The target is UPF0102 protein Daro_0503, a bacterial protein.

Target sequence: MQVKANDTTTARGREAEDRAARHLERGGLRVVERNFRIRGGEIDLICRDGKGLVFVEVRQRSRSDFGGAGASITAGKRRRIVLAAQHYLLGKPDCDCRFDCVLIDGEQLEWIKHAFSADD

Starting nanobody, numbered sequentially along the chain: QVQLQESGGGLVQPGGSLRLSCAASGRTFSIENLSWFRQAPGKEREFVAVAFWILGGTFYADSVQGRFTVSRDDAKNTVYLQMNSLKPEDTAVYYCAILVWRSHNRYRTYWGQGTQVTVSA

Folding the sequences together gives this model.
């Protein structure tokens, strides 16, 4: 199931995704899928870390003063990411996996490993 | 432990209908992501349908879109696949599956034993 991307917001999101992807690959991950979408959920980047999978949420904020902890993802968003990951994993061999976040705040980029677990 | 048991398969003529059931048992859990797959002779298992009950979204393989519908009965912990306008290419063993997350970045997929659907003149 694929959902058509929006115009201007998608272009800005694509730029942030590209920055995140480059950073993650410099950090040893291999990007294997982008913008995996189902009705009700989405994952910005799916990466390999050796034999494991890493599901990455990319977040972009203009200023850190909107709560300071930009890595905090709402419970609803976390569940949508987990459901999309579940769909991606169905029919595939079992493997280790984790959920990371890349926070882009202006020129700063922070890669938060294990940002949440599927059973949060 | 999760156990899944499919039922409701059988022989049907083209254009006919069947309703498959997948009953979940073994331990208390939610059937929030119970999915249907099928495997025709000599082919790889392929995705058929899934419902994300909390979010309300449903997804179907293109080949069954508009003909198949998922539903559930929470009291019986059972998910259904209503199959209408059946075609010979729908002939397959139908499986239900559920993915259960475990701690320490692990998951486990549980599969039913399958139920045969045969669409033949």
């Amino acid at each position: 199931m694929q959902v058509k991307a929006n115009d201007t917001t998608t272009a800005r999101g694509r730029e942030a995704e590209d920055r995140a992807a480059r950073h993650l690959e410099r950090g040893g991950l291999r990007v294997v899928e982008r913008n995996f979408r189902i009705r009700g959920g989405e994952i910005d980047l799916i990466c390999r870390d050796g034999k494991g999978l890493v599901f990455v949420e990319v977040r972009q904020r203009s200023r850190s003063d909107f709560g300071g902890a930009g890595a905090s993802i709402t419970a609803g968003k976390r569940r949508r990411i987990v459901l999309a990951a579940q769909h991606y994993l169905l029919g595939k061999p079992d493997c280790d996996c984790r959920f990371d976040c890349v926070l882009i705040d202006g020129e700063q980029l922070e890669w938060i490993k294990h940002a949440f677990s599927a059973d949060d | 432990q999760v156990q899944l048991q499919e039922s409701g398969g059988g022989l049907v003529q083209p254009g006919g209908s069947l309703r498959l059931s997948c009953a979940a048992s073994g331990r208390t859990f939610s059937i929030e992501n119970l999915s249907w797959f099928r495997q025709a002779p000599g082919k790889e298992r392929e995705f058929v349908a899934v419902a994300f009950w909390i979010l309300g979204g449903t997804f179907y393989a293109d080949s069954v879109q508009g003909r198949f519908t998922v539903s559930r009965d929470d009291a019986k912990n059972t998910v259904y696949l209503q199959m209408n306008s059946l075609k010979p290419e729908d002939t397959a063993v139908y499986y239900c599956a559920i993915l259960v997350w475990r701690s320490h970045n692990r998951y486990r997929t549980y599969w039913g034993q399958g139920t045969q659907v045969t669409v033949s003149a």

All structures here, and all verdicts on whether a change helped binding, hurt it or left it alone, were computed rather than measured.

The first mutant changed the binder's Ser35 to Arg in CDR1, where the serine grazed the target's Leu90. The predicted call: worse. No reliable binding pose emerged, perhaps because a long, charged side chain fitted poorly beside that leucine. The starting design remained the template.

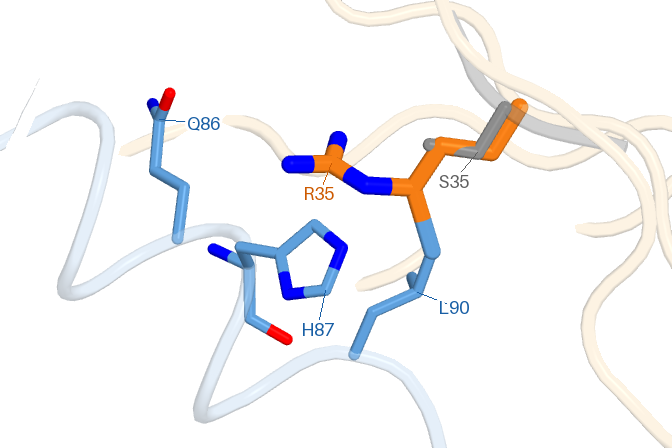
Ser35 to Arg near the target's Gln86, His87 and Leu90, with the old side chain in gray, the new one in orange and target residues in blue. The close-ups each come from a single predicted structure, whose polar contacts are dashed; only those that persist from model to model count as bonds in the text.

In CDR2, Leu55 rested against Leu83 on a target helix. The Leu55 to Phe variant was predicted to be a stronger binder and became the template. The ring kept the Leu83 contact and probably covered that greasy surface more fully. Elsewhere, the binder's Thr109 reached Leu90, while its Phe52 and Tyr107 gave up some contacts.

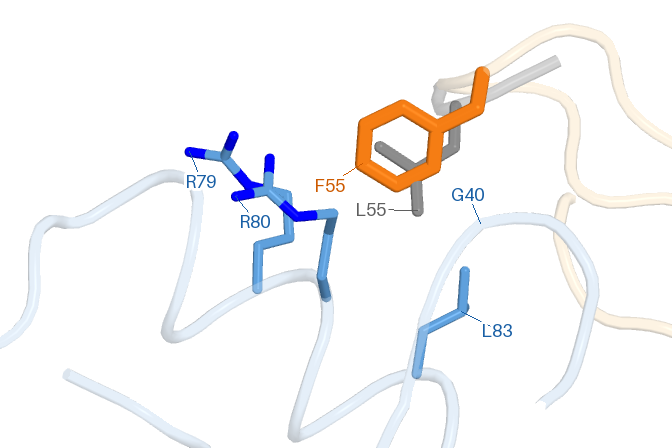
Leu55 to Phe, with the target's Arg79, Arg80 and Leu83.

Ser103 in CDR3 brushed the target's Asp119. With Ser103 to Asn, the complex was expected to form less readily. The asparagine found no lasting partner, and the pose shifted. Hydrogen bonds were both gained and lost elsewhere, leaving no clear explanation.

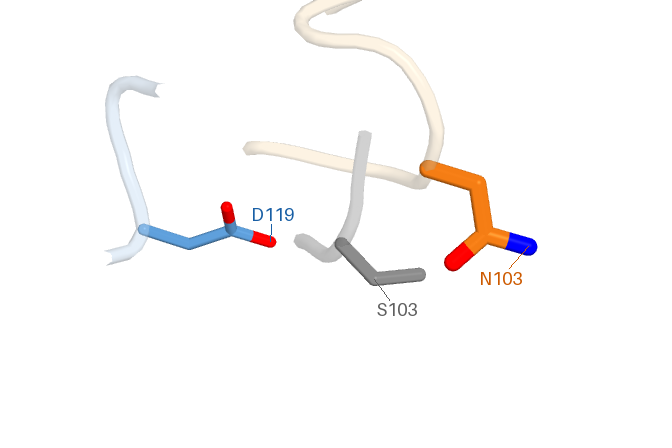
Ser103 to Asn beside the target's Asp119.

Leu99, also in CDR3, nestled against the target's Gln86, Leu89 and Leu90. Leu99 to Phe drew a predicted call of far worse. The model could not settle on a pose, suggesting that this snug spot had no room for a rigid ring.

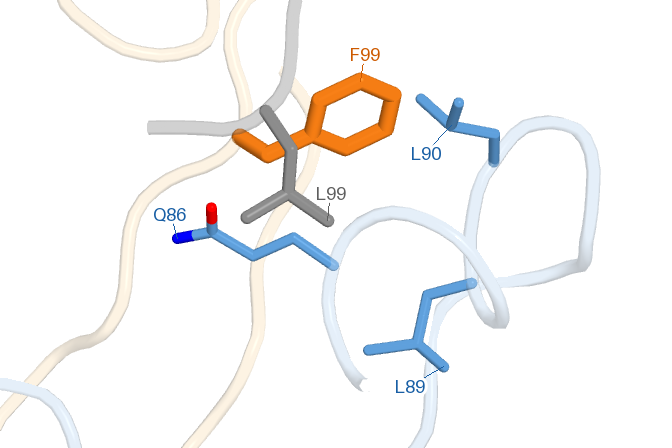
Leu99 to Phe among the target's Gln86, Leu89 and Leu90.

Next, Ser35 to Arg, beside the target's Leu90, was paired with Phe55 to Ile, at the Leu83 contact. This variant was computed to be a much weaker binder than the template, with no dependable pose. Arg35 had already hurt on its own, so the isoleucine's share was uncertain.

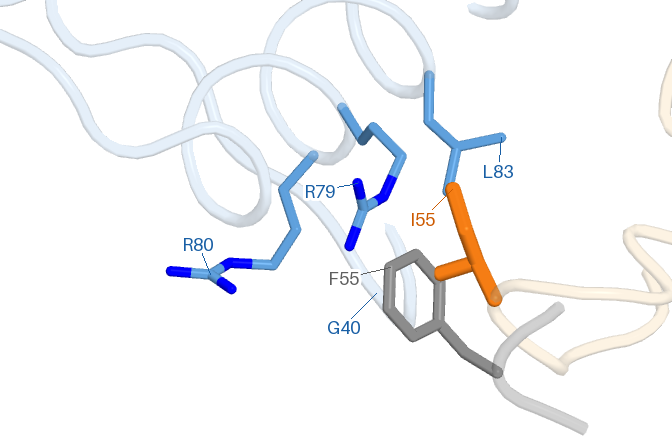
Phe55 to Ile, with the target's Arg79, Arg80 and Leu83.

Another mutant combined Asn33 to Leu, Thr58 to Glu, His104 to Glu and Asn105 to Arg. Asn33 had skimmed the target's Leu83 and Gln86, Thr58 had no steady partner, and His104 had grazed Asp119. Asn105 had lain against Cys97, Phe99 and Ser117 and hydrogen-bonded to the Ala118 backbone. The complex was predicted to form less readily.

Leu33 now met Leu83, Glu58 brushed Arg39, and Glu104 touched Ser117. Arg105 hydrogen-bonded to His114 and the Cys97 backbone but sat near the target's Arg98. Repulsion between those positive charges may have contributed, though no single substitution could be blamed.

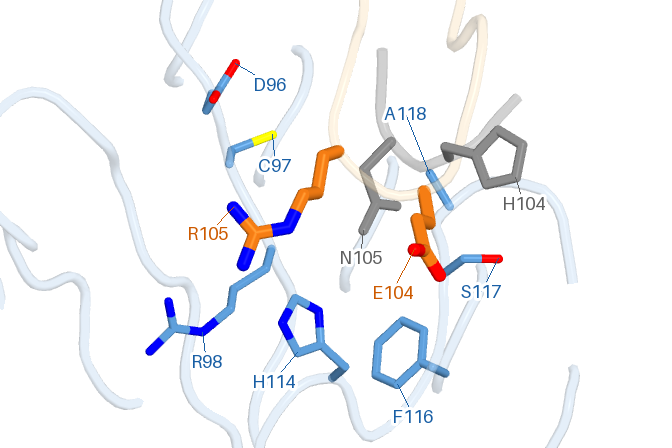
Asn105 to Arg and His104 to Glu, with target residues including Cys97, Arg98, His114 and Ser117.

Trp101 to Gln and Tyr107 to Met replaced two CDR3 aromatics. The tryptophan had spanned the target's Val82, Gln86, Leu89, Cys97, Phe99 and Ala118. The tyrosine had covered Leu89, Asp94 and Cys97 and hydrogen-bonded to the Cys95 backbone. The computed call: far worse. No convincing pose remained, plausibly because so much packing was removed at once.

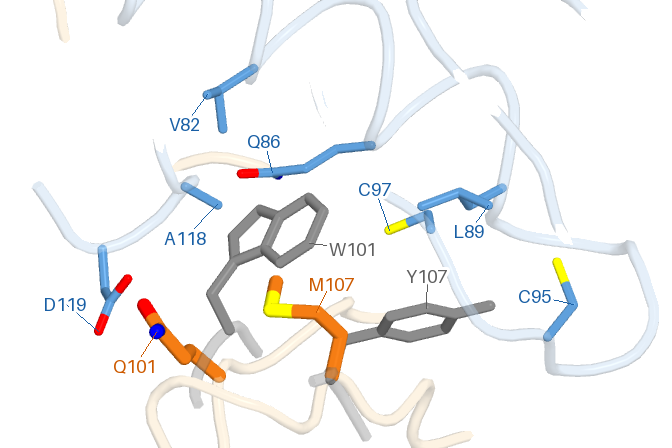
Tyr107 to Met and Trp101 to Gln, laid onto the earlier pose, with target residues including Gln86, Leu89 and Cys97.

Then came Phe52 to Pro, Ile98 to Val, Asn105 to Arg and Tyr107 to Leu together. Phe52 had leaned on the target's Ile38 and Leu83, Ile98 had just reached Leu90, and Asn105 and Tyr107 had both met the strand around Cys97. This variant was predicted to bind far more weakly and had no trustworthy pose. Proline may have distorted CDR2, and leucine lacked tyrosine's ring and hydroxyl, but the effects could not be separated.

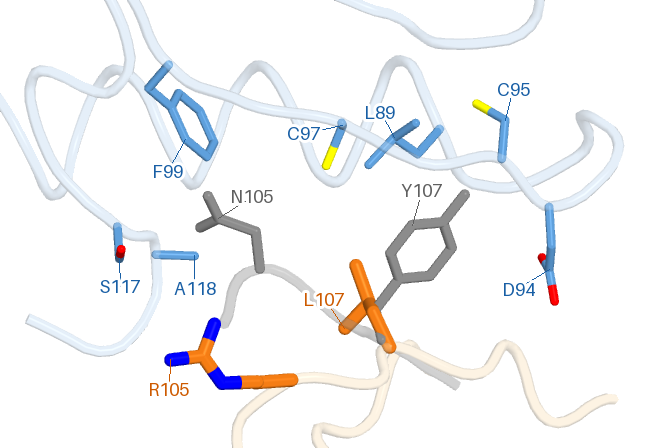
Asn105 to Arg and Tyr107 to Leu, laid onto the earlier pose, with target residues including Leu89, Cys95 and Cys97.

Phe52 to His revisited the position touching the target's Ile38 and Leu83, this time alone. The complex was expected to form more readily, and the mutant became the template. Histidine let go of Ile38 but kept Leu83, and it both packed against His87 and hydrogen-bonded to it. A ring with polar nitrogens seemed to suit this partly polar stretch of helix.

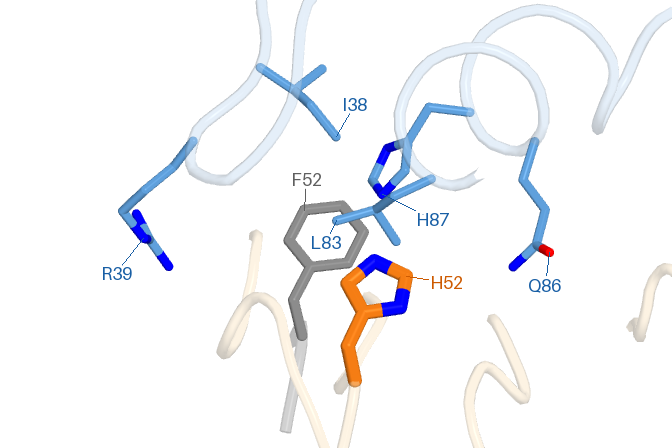
Phe52 to His, with the target's Ile38, Leu83 and His87.

Arg108 to Ser and Thr109 to Asn altered the end of CDR3, where the arginine grazed the target's Asp94 and the threonine hydrogen-bonded to it. The predicted call: worse. Ser108 had no stable contact, and Asn109 lay against Leu90 instead. Losing the bonds to Asp94, along with the one from the binder's His52 to His87, probably outweighed a new bond from Asn105 to the target's Ser117.

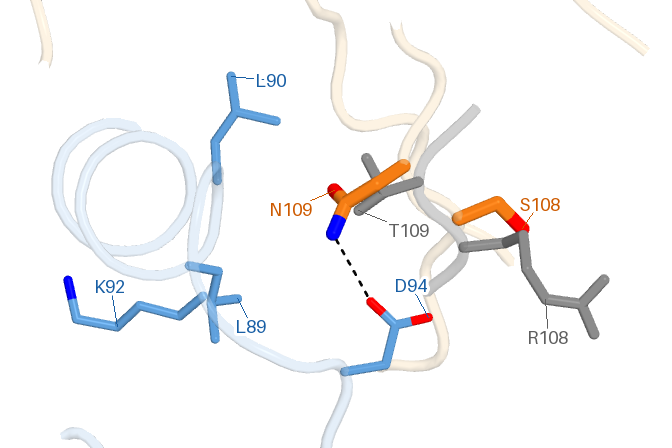
Thr109 to Asn and Arg108 to Ser, with the target's Leu89, Leu90, Lys92 and Asp94.

His104 to Pro was then combined with Arg108 to Ser. The histidine had no lasting contact, and the arginine only brushed the target's Asp94. This variant was modelled as a stronger binder, and both substitutions entered the template.

Pro104 and Ser108 made only glancing contacts, with Ser117 and Asp94 respectively. However, the binder's Trp101 traded Val82 and Leu89 for Ser117 and Asp119, and its Asn105 formed a backbone hydrogen bond with Cys97. Proline may have stiffened the loop in a useful shape, although it was never tested alone.

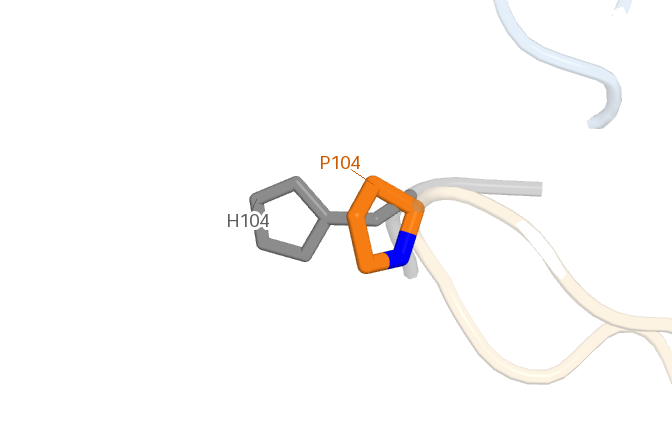
His104 to Pro, with no target residue close enough to be drawn.

Asn105 now touched the target through that backbone bond to Cys97. With Asn105 to Arg alone, the complex was predicted to form far less readily. Arginine kept the bond and added one to His114, but the pose shifted, and CDR2 lost its holds on the target's Arg39, His87 and Leu90. Accommodating the long side chain apparently cost more than it gained.

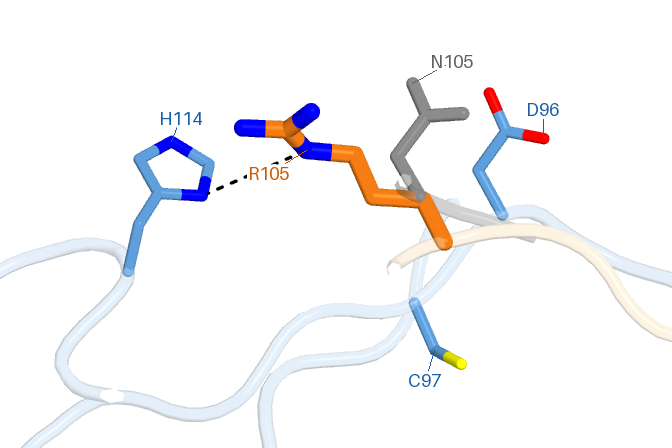
Asn105 to Arg, with the target's Asp96, Cys97 and His114.

Val50 in CDR2 sat against the target's Leu90. For Val50 to Thr, the computed call was far worse. Threonine left Leu90 and only skimmed His87, and the pose moved, breaking hydrogen bonds to Arg39, His87 and Ser117. The two side chains are similar in shape, so the likely trouble was a hydroxyl where a methyl had met the leucine.

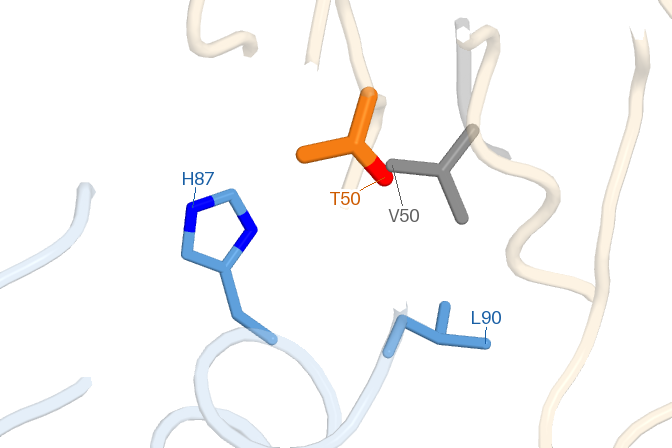
Val50 to Thr, with the target's His87 and Leu90.

Thr109 to Asn was tried alone, at a position whose backbone hydrogen-bonded to the target's Asp94. The variant was predicted to be a weaker binder than the template. Asn109 kept that bond and added others to the backbones of Leu89, Gly91 and Lys92. Meanwhile, the binder's Trp101 lost Ser117 and Asp119, and its Arg106 lost Asp94, so the local gain may have been paid for elsewhere in CDR3.

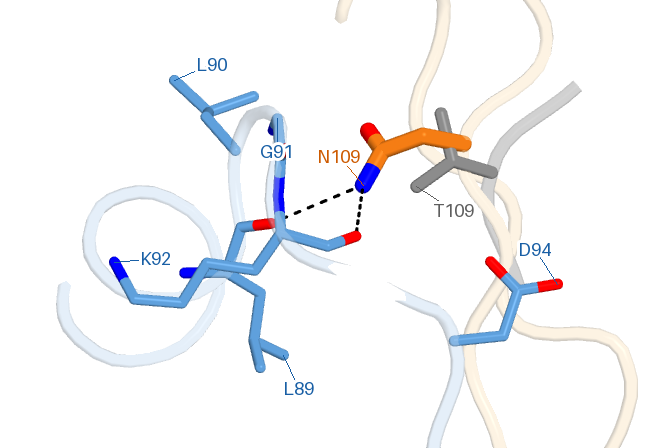
Thr109 to Asn, with the target's Leu89, Gly91, Lys92 and Asp94.

Asn33 to Ala, Trp53 to Lys, Trp101 to Leu and Thr109 to Asn arrived together. Asn33 had rested on the target's Gln86, and Trp53 had no steady contact. Trp101 had touched Phe99, Ser117, Ala118 and Asp119, and Thr109 had bonded to Asp94. The complex was expected to form more readily, and all four substitutions were kept.

Ala33 grazed Leu90, Lys53 stayed free of the target, and Leu101 touched Ala118. Asn109 again bonded to the backbones of Leu89, Gly91 and Lys92, while the binder's Glu32 and His52 picked up Gln86. Smaller residues at 33 and 101 may have let the loops settle around Asn109, but the credit belonged to the combination.

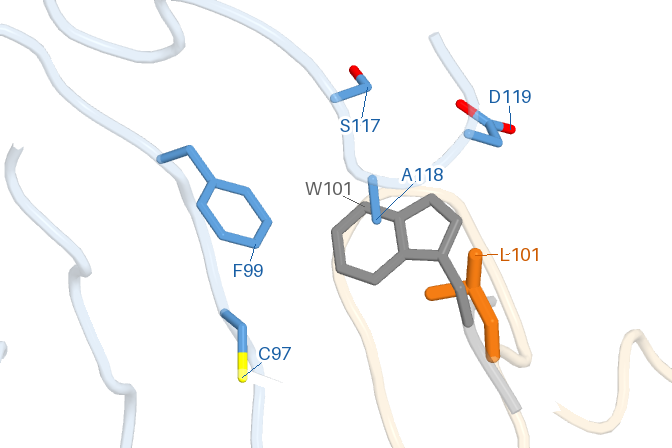
Trp101 to Leu, with the target's Cys97, Phe99, Ser117, Ala118 and Asp119.

That mutant was the best overall, predicted to bind far better than the starting design and with a confidently modelled interface.

Final sequence: QVQLQESGGGLVQPGGSLRLSCAASGRTFSIEALSWFRQAPGKEREFVAVAHKIFGGTFYADSVQGRFTVSRDDAKNTVYLQMNSLKPEDTAVYYCAILVLRSPNRYSNYWGQGTQVTVSA

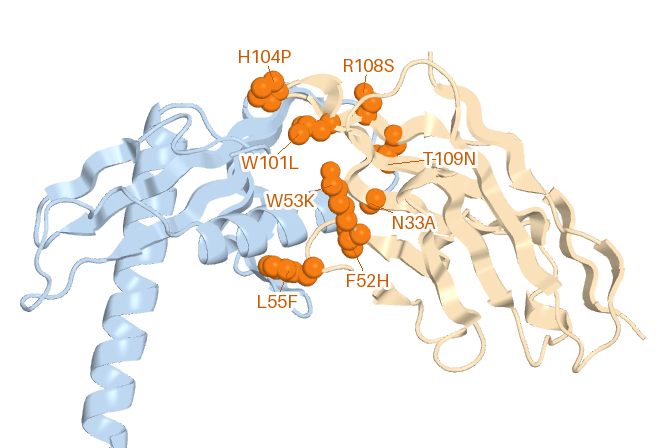
The whole final complex, with the target in pale blue, the binder in pale orange and side chains that differ from the start as orange spheres.

Overall, the predictions favored nonpolar cover for the target's helix and the loop after it: Phe at binder position 55 against Arg79, Arg80 and Leu83, Val at 50 against Leu90, and Leu at 99 against Leu89 and Leu90. Framework residues Phe37 and Trp111 covered Gly91, and Phe59 lay against Ile38 and Arg39. The helix's polar residues suited hydrogen-bonding partners, with His52 meeting His87 and Glu32 meeting Gln86.

Along the target's Cys95 to Cys97 strand, the favored design paired backbone to backbone through Asn105 and Tyr107, with a salt bridge from Arg106 to Asp96. Pro104 and Ser108 were favored as a pair, and Asn109 only alongside Ala33, Lys53 and Leu101.

The predictions argued against Arg at 35 or 105, Phe at 99, Thr at 50, Asn at 103, and replacing Trp101 and Tyr107 together with Gln and Met. An extra hydrogen bond was no guarantee of better predicted binding when contacts elsewhere were lost.